Minibinder design against an Acinetobacter DUF4123 domain-containing protein

Target sequence: MSLSVFIAVQNDPEQNHRAQLEQQCLKLLAQYGHLIFLLDSTLNPSIFDDVVNALAKKNIAYIPLAIKKDMETSNLFLIRIDDQKVFEQVKDDVLLNLLRNKDMTNDCYFVHGFGASKTESLEELRDQIRNKLVVFDQGRKILFRWYDPRVLIYLNDILEEQNLLSLLDSFAVWHFLHPTGFYSIESQEERAQIKTLALRSLDQSQSVALDLVEIANSVLQQLNDFKDVDVSKLR

Starting binder sequence: HDGEPVATIELTQSAGNTAIFLSFEDGDNELHLEFELDVDDDDIDDQIDEARDLADDLIDQLNEFRDRYAR

Folding the sequences together gives this model.
């Protein structure tokens, strides 16, 4: 594996990924006392409403953008689940939608990922994530979607390790699903010596790489749209 | 299980070259895409535009294919 920050999970089609994800969530809840999920409220609004209505308001945090935007606004939310009964109530909604990331369906990435926070306050975590969303690219401020699995999977190859570690340092552990596998970002003792460095701007090589990632993702989504077509009939 | 979709994605950056390889297969079908750009070349914006055009052309072909079999 060339991903020094990520650990790929074997992508076995017969393996019950739902059960694997649920077990990992229960493990994190037991170990850290809470779960964090990162959601996009526009991709499945009715399910988003069902999830947030099950949560106390202190466990929901909107992440505003710090840049001038077009007509679309940030709909990025952190949710915190610190009670096993609440997790049992919402787990189908969050885990089944997380599993859709493997299929790249039209409503995929409603759930970007999950993990555990290093901070005790959800509002502090929200503020830390917000401060990492905007970078300079060729003299312009842009929204950097580093949390999106379709981007995140490439960042070990695109960013300096110090910058990538700085993006992720608010989490004790973070997980995401991609068609290529299930990935984990965990704290490692041998990396404690590496100073993090805030990502302020992208150089030209990084900007080009991210443009290529965008192009590849548009093609990959179209390939996944053929998943249900019987290819034996294509002649 | 045979015939399950497999996607492989590789990004490489070295010495001014940035390349992405995308491979997708589902048993009987296989698609390989390569986009390789020299970021130190002074026509890099043209190279990115060409990569977008190739991807758009491929997407148009895939959509036309899907329309033929989704009717």
């Amino acid at each position: 594996m060339s991903l020094s920050v990520f650990i790929a999970v074997q992508n076995d089609p017969e393996q019950n990924h739902r059960a694997q994800l649920e077990q990992q969530c229960l493990k994190l809840l037991a170990q850290y006392g809470h779960l964090i999920f990162l959601l996009d409220s526009t991709l499945n609004p009715s399910i988003f409403d069902d999830v947030v209505n099950a949560l106390a308001k202190k466990n929901i945090a909107y992440i505003p953008l710090a840049i001038k935007k077009d007509m679309e606004t940030s709909n990025l939310f952190l949710i915190r689940i610190d009670d096993q009964k609440v997790f049992e109530q919402v787990k189908d909604d969050v885990l089944l939608n997380l599993l859709r990331n493997k299929d790249m369906t039209n409503d995929c990435y409603f759930v970007h990922g999950f993990g555990a926070s290093k901070t005790e306050s959800l509002e502090e975590l929200r503020d830390q994530i917000r401060n990492k969303l905007v970078v300079f690219d060729q003299g312009r401020k842009i929204l950097f979607r580093w949390y999106d699995p379709r981007v995140l999977i490439y960042l070990n190859d695109i960013l300096e390790e110090q910058n990538l570690l700085s993006l992720l340092d608010s989490f004790a552990v973070w997980h995401f699903l991609h068609p290529t596998g299930f990935y984990s970002i965990e704290s490692q003792e041998e990396r404690a010596q590496i100073k993090t460095l805030a990502l302020r701007s992208l150089d030209q090589s990084q900007s080009v790489a991210l443009d290529l990632v965008e192009i590849a993702n548009s093609v990959l989504q179209q390939l996944n749209d053929f998943k249900d077509v019987d290819v034996s009939k294509l002649r | 299980h045979d015939g399950e979709p497999v996607a492989t994605i590789e990004l490489t950056q070295s010495a001014g070259n940035t390349a992405i390889f995308l491979s997708f297969e589902d048993g009987d079908n296989e698609l390989h895409l390569e986009f390789e750009l020299d970021v130190d070349d002074d026509d890099i914006d043209d190279q990115i535009d060409e990569a977008r055009d190739l991807a758009d052309d491929l997407i148009d072909q895939l959509n036309e294919f899907r329309d033929r079999y989704a009717r």

The site was a largely hydrophobic helical surface running from target Gln204 to Phe226, flanked by Tyr154, Asp157 and Ile158 and followed by a C-terminal tail. The 71-residue binder met it with three strands and a helix. Below, residues numbered above 100 belong to the target and all others to the binder. All structures and binding effects were computed, not measured. Each variant was built on the baseline, meaning the best design up to that point.

Variant 1 combined I20V, L37Y, I44L and A51I. Ile20 had rested against Tyr154, Leu212, Val213 and Ala216, Leu37 against Leu212, and Ile44 against Val208, while Ala51 grazed Leu212 and Ile215. Predicted affinity fell relative to the starting design. No reliable binding mode emerged; reshaping so much of one hydrophobic patch may have spoiled its fit.

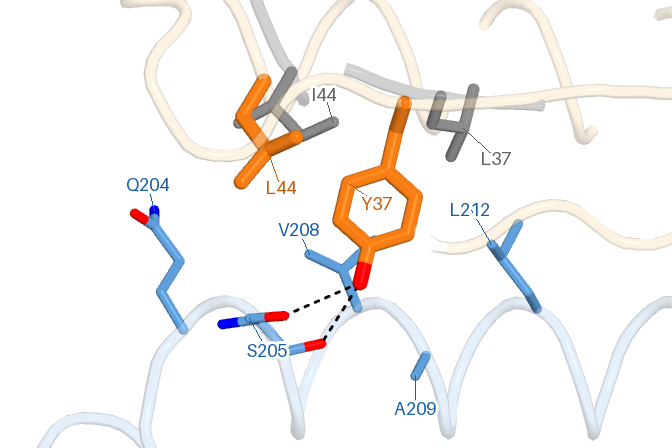
L37Y and I44L near Val208 and Leu212, with old side chains gray, new ones orange and target residues blue. Dashes in these pictures mark polar contacts in a single prediction; the description keeps to bonds found in a majority of the models.

Variant 2 carried L11M, L22I, V39A and A51P. Leu11 had contacted Tyr154, Asp157 and Ile158, Leu22 had met Val219 and Leu220, and Val39 had touched Ser205 and Val208; Ala51 lay at the interface's margin. The complex was predicted to bind less tightly than the baseline. Its arrangement was uncertain. Proline in the binder's helix was a plausible cause, though it was not tested alone.

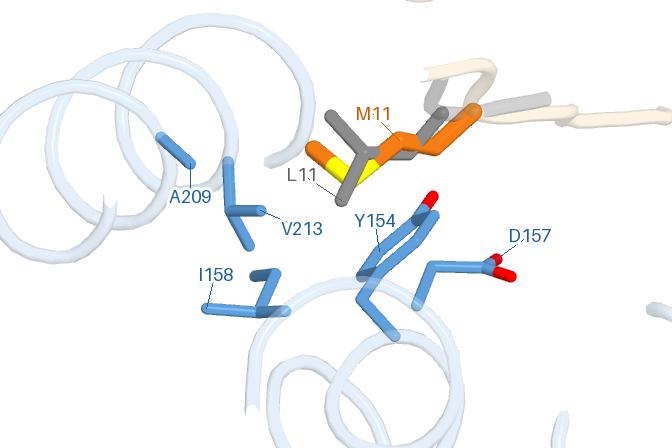
L11M beside Tyr154, Asp157 and Ile158.

Variant 3 introduced I20R, L33F, R52E and R66W. Ile20 had occupied the patch around Leu212, and Leu33 had touched Val219. Arg52 had formed a salt bridge with Glu214, and Arg66 one with Asp225, alongside a hydrogen bond to Gln222. There was reason to expect weaker binding. The binder could not be placed with confidence, perhaps because the set put a charge among hydrophobic residues and removed the basic partner from both salt bridges.

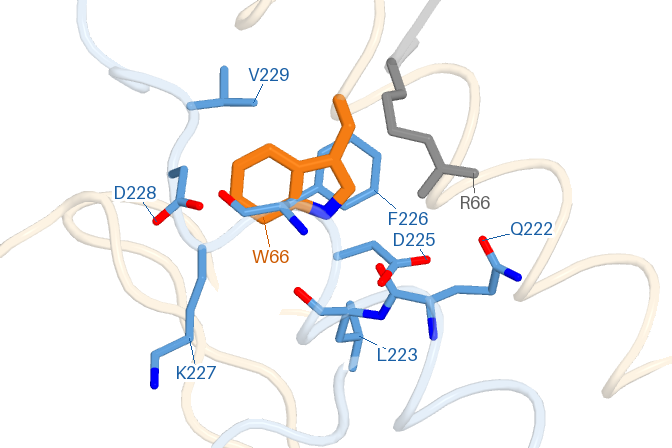
R66W near Gln222, Asp225 and Phe226, with the variant laid onto the earlier pose.

Variant 4 made the single substitution L58F in the helix, where leucine had only just reached Val219. For predicted binding, it was strongly beneficial, and it became the baseline. Phe58 sat firmly against Val219, and the binder shifted, gaining backbone hydrogen bonds to the tail, from Pro5 to Asp230 and from Ala7 to Asp230 and Ser232. Ile20 lost Val213 and Leu31 lost Leu223. The larger ring probably filled spare room and favored a seating that let the first strand pair with the tail.

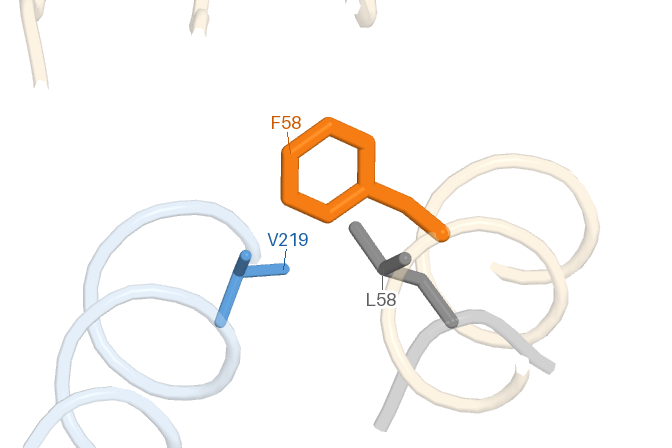
L58F next to Val219.

Variant 5 combined E4F, L11Q, I44R and F65W. Glu4 and Phe65 had lightly brushed Asp230 and Phe226, respectively; Leu11 had lain against Tyr154, Asp157 and Ile158, and Ile44 against Val208. Predicted affinity dropped below the baseline's. Yet Phe4 reached Met104, Pro179, Leu220 and Asn224, Gln11 hydrogen-bonded to Ser205, Arg44 formed a salt bridge with Asp211, and Trp65 met Phe226, Val229 and Leu234. The binder moved and lost its backbone bonds to Asp230 and Ser232, which, with the loss of Leu11's packing, may have outweighed those gains.

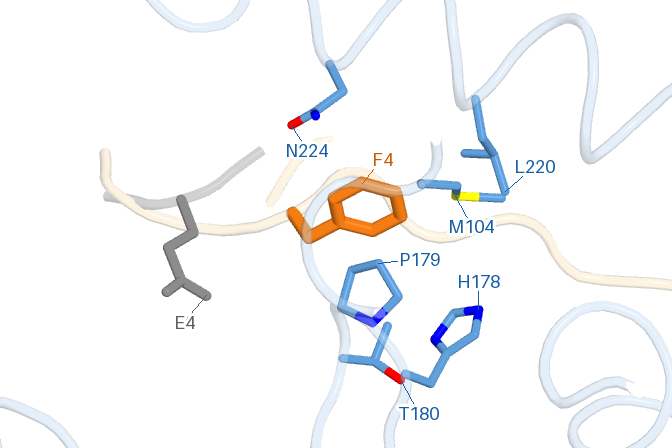
E4F near Met104, Pro179, Leu220 and Asn224, with the old binder laid onto the new pose.

Variant 6 carried P5V, T8I, Q13D and L37Y. Pro5 had touched Val229 and bonded to Asp230's backbone, Thr8 had met Leu234, Gln13 had hydrogen-bonded to Ser205, and Leu37 had covered Val208 and Leu212. The modelled complex bound far less tightly than the baseline. It had no dependable geometry. L37Y had also been in variant 1, which cast suspicion on a bulky, polar-tipped ring there without isolating it.

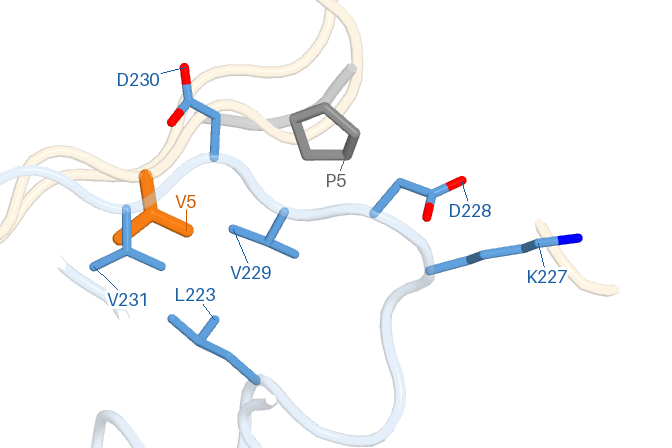
P5V near Val229 and Asp230, with the variant laid onto the earlier pose.

Variant 7 changed only the helix residue that had leaned on Val208, through I44T. The calculations gave reason to expect weaker binding. Thr44 hydrogen-bonded to Gln204, and Leu62 picked up Gln222, but the packing at Val208 was gone. An exposed hydrogen bond, competing with water, was probably poor compensation for a nonpolar contact.

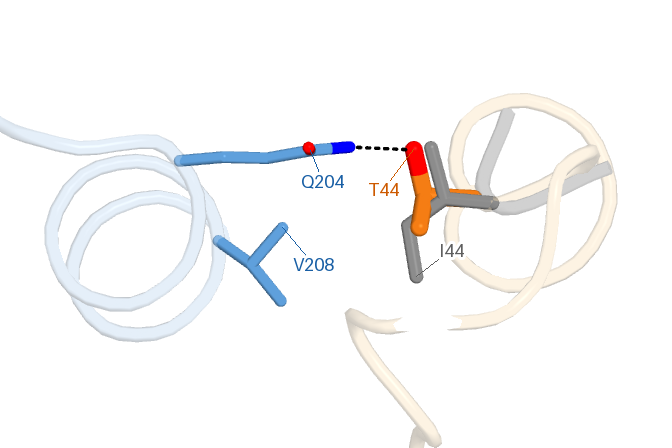
I44T beside Gln204 and Val208.

Variant 8 was T12S, in the first strand, where threonine had touched Arg235. The substitution was about neutral for predicted binding, and the baseline was kept. Serine made no lasting target contact, suggesting that this touch at the tail's tip had contributed little.

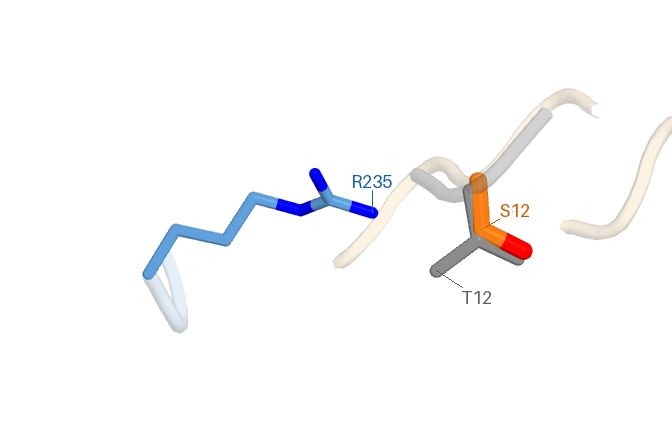
T12S near Arg235.

Variant 9 brought together I9A, E10N, F35E and F58W. Ile9 had contacted Tyr154 and Leu220 and made backbone bonds to Ser232 and Leu234, while Glu10 had formed a salt bridge with Arg235. Phe35 had covered Leu212 and Ile215, and Phe58 had met Val219. Predicted affinity fell sharply. Ala9 kept only Leu220, Asn10 merely skimmed Lys233, and Glu35 left the interface, although Trp58 reached both Val219 and Leu223. Losing hydrophobic cover and tail bonds together was the likely cost, so tryptophan's own effect remained unknown.

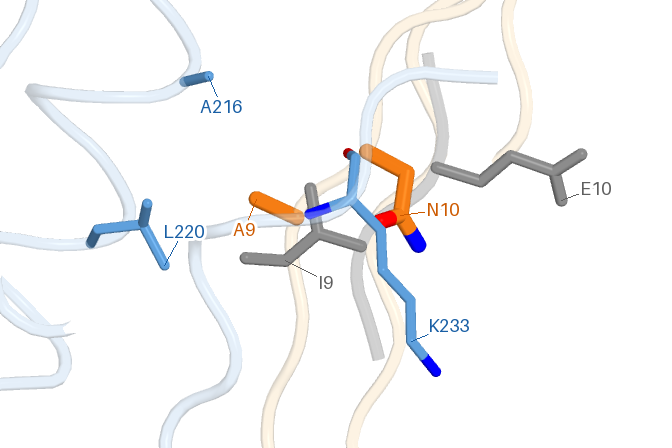
I9A and E10N near Ala216, Leu220 and Lys233, with the old binder laid onto the new pose.

Variant 10 tested I48W alone, at a helix position that had loosely bordered Val208, Asp211 and Ile215. The complex was predicted to bind much less tightly than the baseline. No trustworthy placement was found. Light contact evidently did not imply free space: the indole may have crowded the target or the binder's own core.

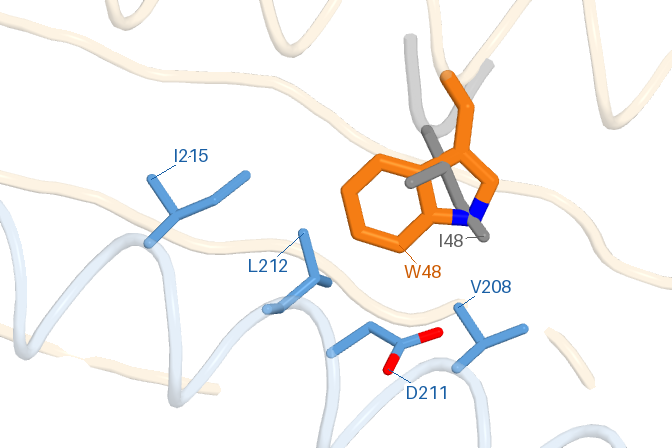
I48W beside Val208, Asp211, Leu212 and Ile215.

Variant 11 was E10I, replacing the glutamate that had lain along Leu234 and paired with Arg235. Binding was expected to be weaker. Ile10 made only glancing contact with Arg235. Loss of the charge pair was the simplest explanation, consistent with the neutral asparagine in variant 9.

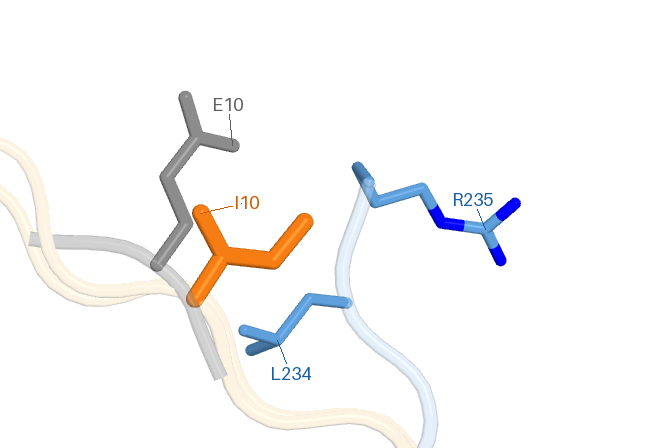
E10I near Leu234 and Arg235.

Variant 12 applied I44V to the isoleucine facing Val208. Its predicted effect was roughly neutral, leaving the baseline unchanged. Val44 stayed in light touch with Gln204 and Val208. Valine and threonine are nearly the same shape, so comparison with variant 7 suggested that this position tolerated shortening better than polarity.

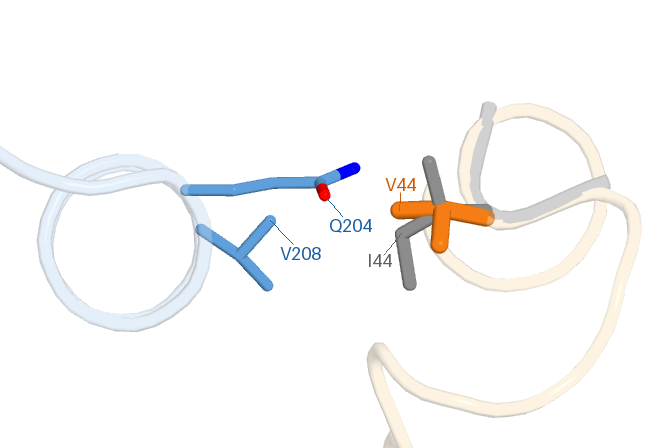
I44V beside Gln204 and Val208.

Variant 13 made T18I in the second strand, where threonine had contacted Ala209 and Leu212. Predicted affinity declined. Ile18 kept those contacts and added Ser205 and Val208, but Gln13 lost its hydrogen bond to Ser205's backbone and Leu37 lost Val208. The larger side chain appeared to gain its contacts at its neighbors' expense.

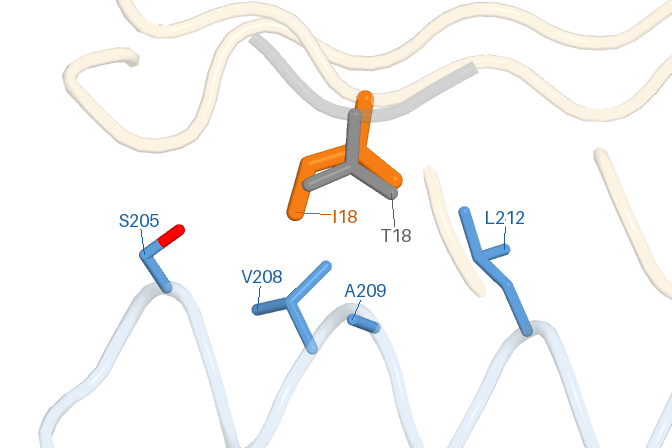
T18I among Ser205, Val208, Ala209 and Leu212.

Variant 14 combined Q13K, N17S, F21Y and L22A. Gln13 had hydrogen-bonded to Ser205 and Leu22 had touched Val219, whereas Asn17 and Phe21 had no persistent target contact. The complex was predicted to bind far more tightly, and all four substitutions entered the baseline. Lys13 kept a hydrogen bond to Ser205 while lying along Ile158, Gln206 and Ala209. Ser17 and Tyr21 stayed off the target, and Ala22 scarcely reached Val219. Ala7 gained Leu223, and Ile9 gained Ala216 and Val219 but lost Tyr154; Ile20 lost Ala216, and Pro5 its bond to Asp230. Lysine's long aliphatic stem and the room freed at position 22 could both have helped, but neither was tested separately.

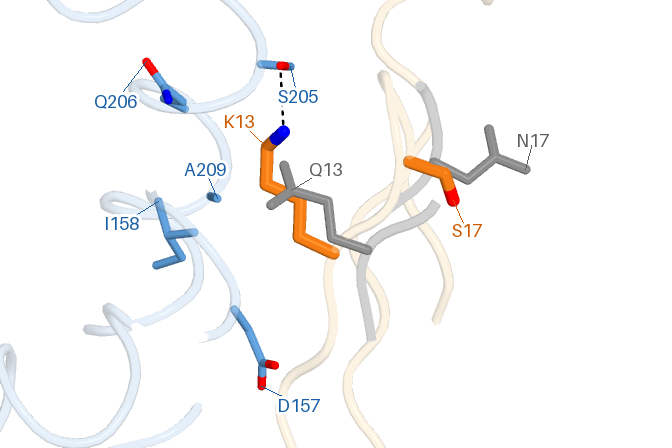
Q13K and N17S, with Asp157, Ile158, Ser205, Gln206 and Ala209 drawn.

Variant 15 carried K13N, V39D, I48V and N63Q. Lys13 had stretched from Ile158 to Ser205, and Val39 had touched Ser205 and Val208. Ile48 had been marginally in contact with Asp211 and Ile215, and Asn63 with Gln222. There was reason to expect much weaker binding. Asn13 retained only faint contacts and no hydrogen bond, Asp39 and Gln63 held no steady contact, and Val48 remained peripheral. Shortening position 13 and placing a charge near Val208 were the likeliest causes.

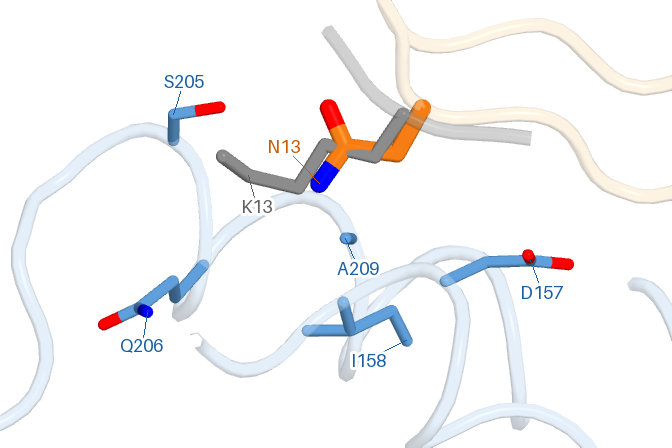
K13N near Ile158, Ser205, Gln206 and Ala209.

Variant 16 introduced D2A, F24W, R66K and R71A. Asp2 and Arg71 had been clear of the target, Phe24 had contacted Leu223 and Phe226, and Arg66 had touched Phe226 and bonded to Gln222's backbone. The set was approximately neutral for predicted binding and was not carried forward. Trp24 and Lys66 preserved those interactions, with Lys66 adding Asp225 and a bond to Gln222's side chain, while both alanines stayed unengaged. Similar chemistry probably did much the same job.

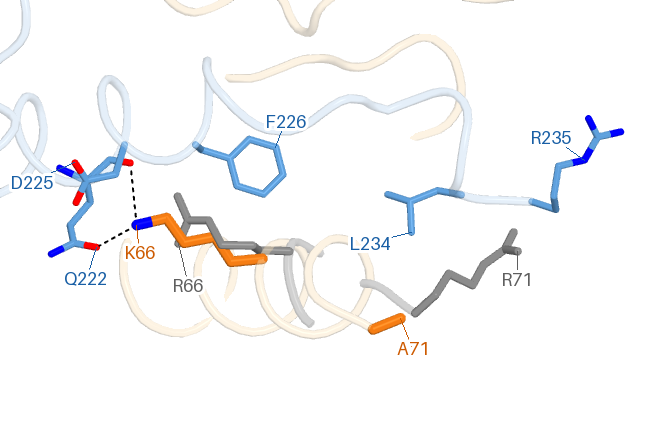
R66K and R71A, with Gln222, Asp225, Phe226, Leu234 and Arg235 drawn.

The best design overall was variant 14, carrying Q13K, N17S, F21Y, L22A and L58F. It had a confidently modelled interface and was predicted to bind far better than the starting design.

Final binder sequence: HDGEPVATIELTKSAGSTAIYASFEDGDNELHLEFELDVDDDDIDDQIDEARDLADDFIDQLNEFRDRYAR

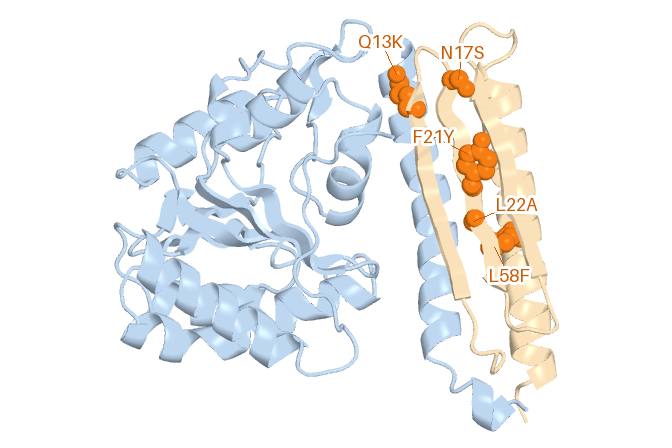
The final complex, with the target pale blue, the binder pale orange and side chains that differ from the start as orange spheres.

The predictions favored continuous, closely fitted hydrophobic cover of the target's helical surface. In the final design, Leu37, Val39 and Ile44 covered Val208; Leu11, Thr18, Ile20 and Leu37 surrounded Leu212; and Ile9, Phe24, Phe58, Ile59, Leu62 and Phe65 covered the stretch from Ala216 to Phe226. The clearest single preferences were phenylalanine over leucine at 58, a nonpolar residue at 44, and threonine over isoleucine at 18.

At the edges, the predictions favored long side chains able both to pack and to hydrogen-bond, such as Lys13 at Ser205 and arginine or lysine at 66 beside Gln222. Backbone pairing with the tail and Glu10's salt bridge to Arg235 also appeared useful, although neither was among the final design's main contacts. The predictions argued against tryptophan at 48 and, on the weaker evidence of combined substitutions, against tyrosine at 37, proline in the helix, and polar or charged replacements at 11, 20, 35 and 39.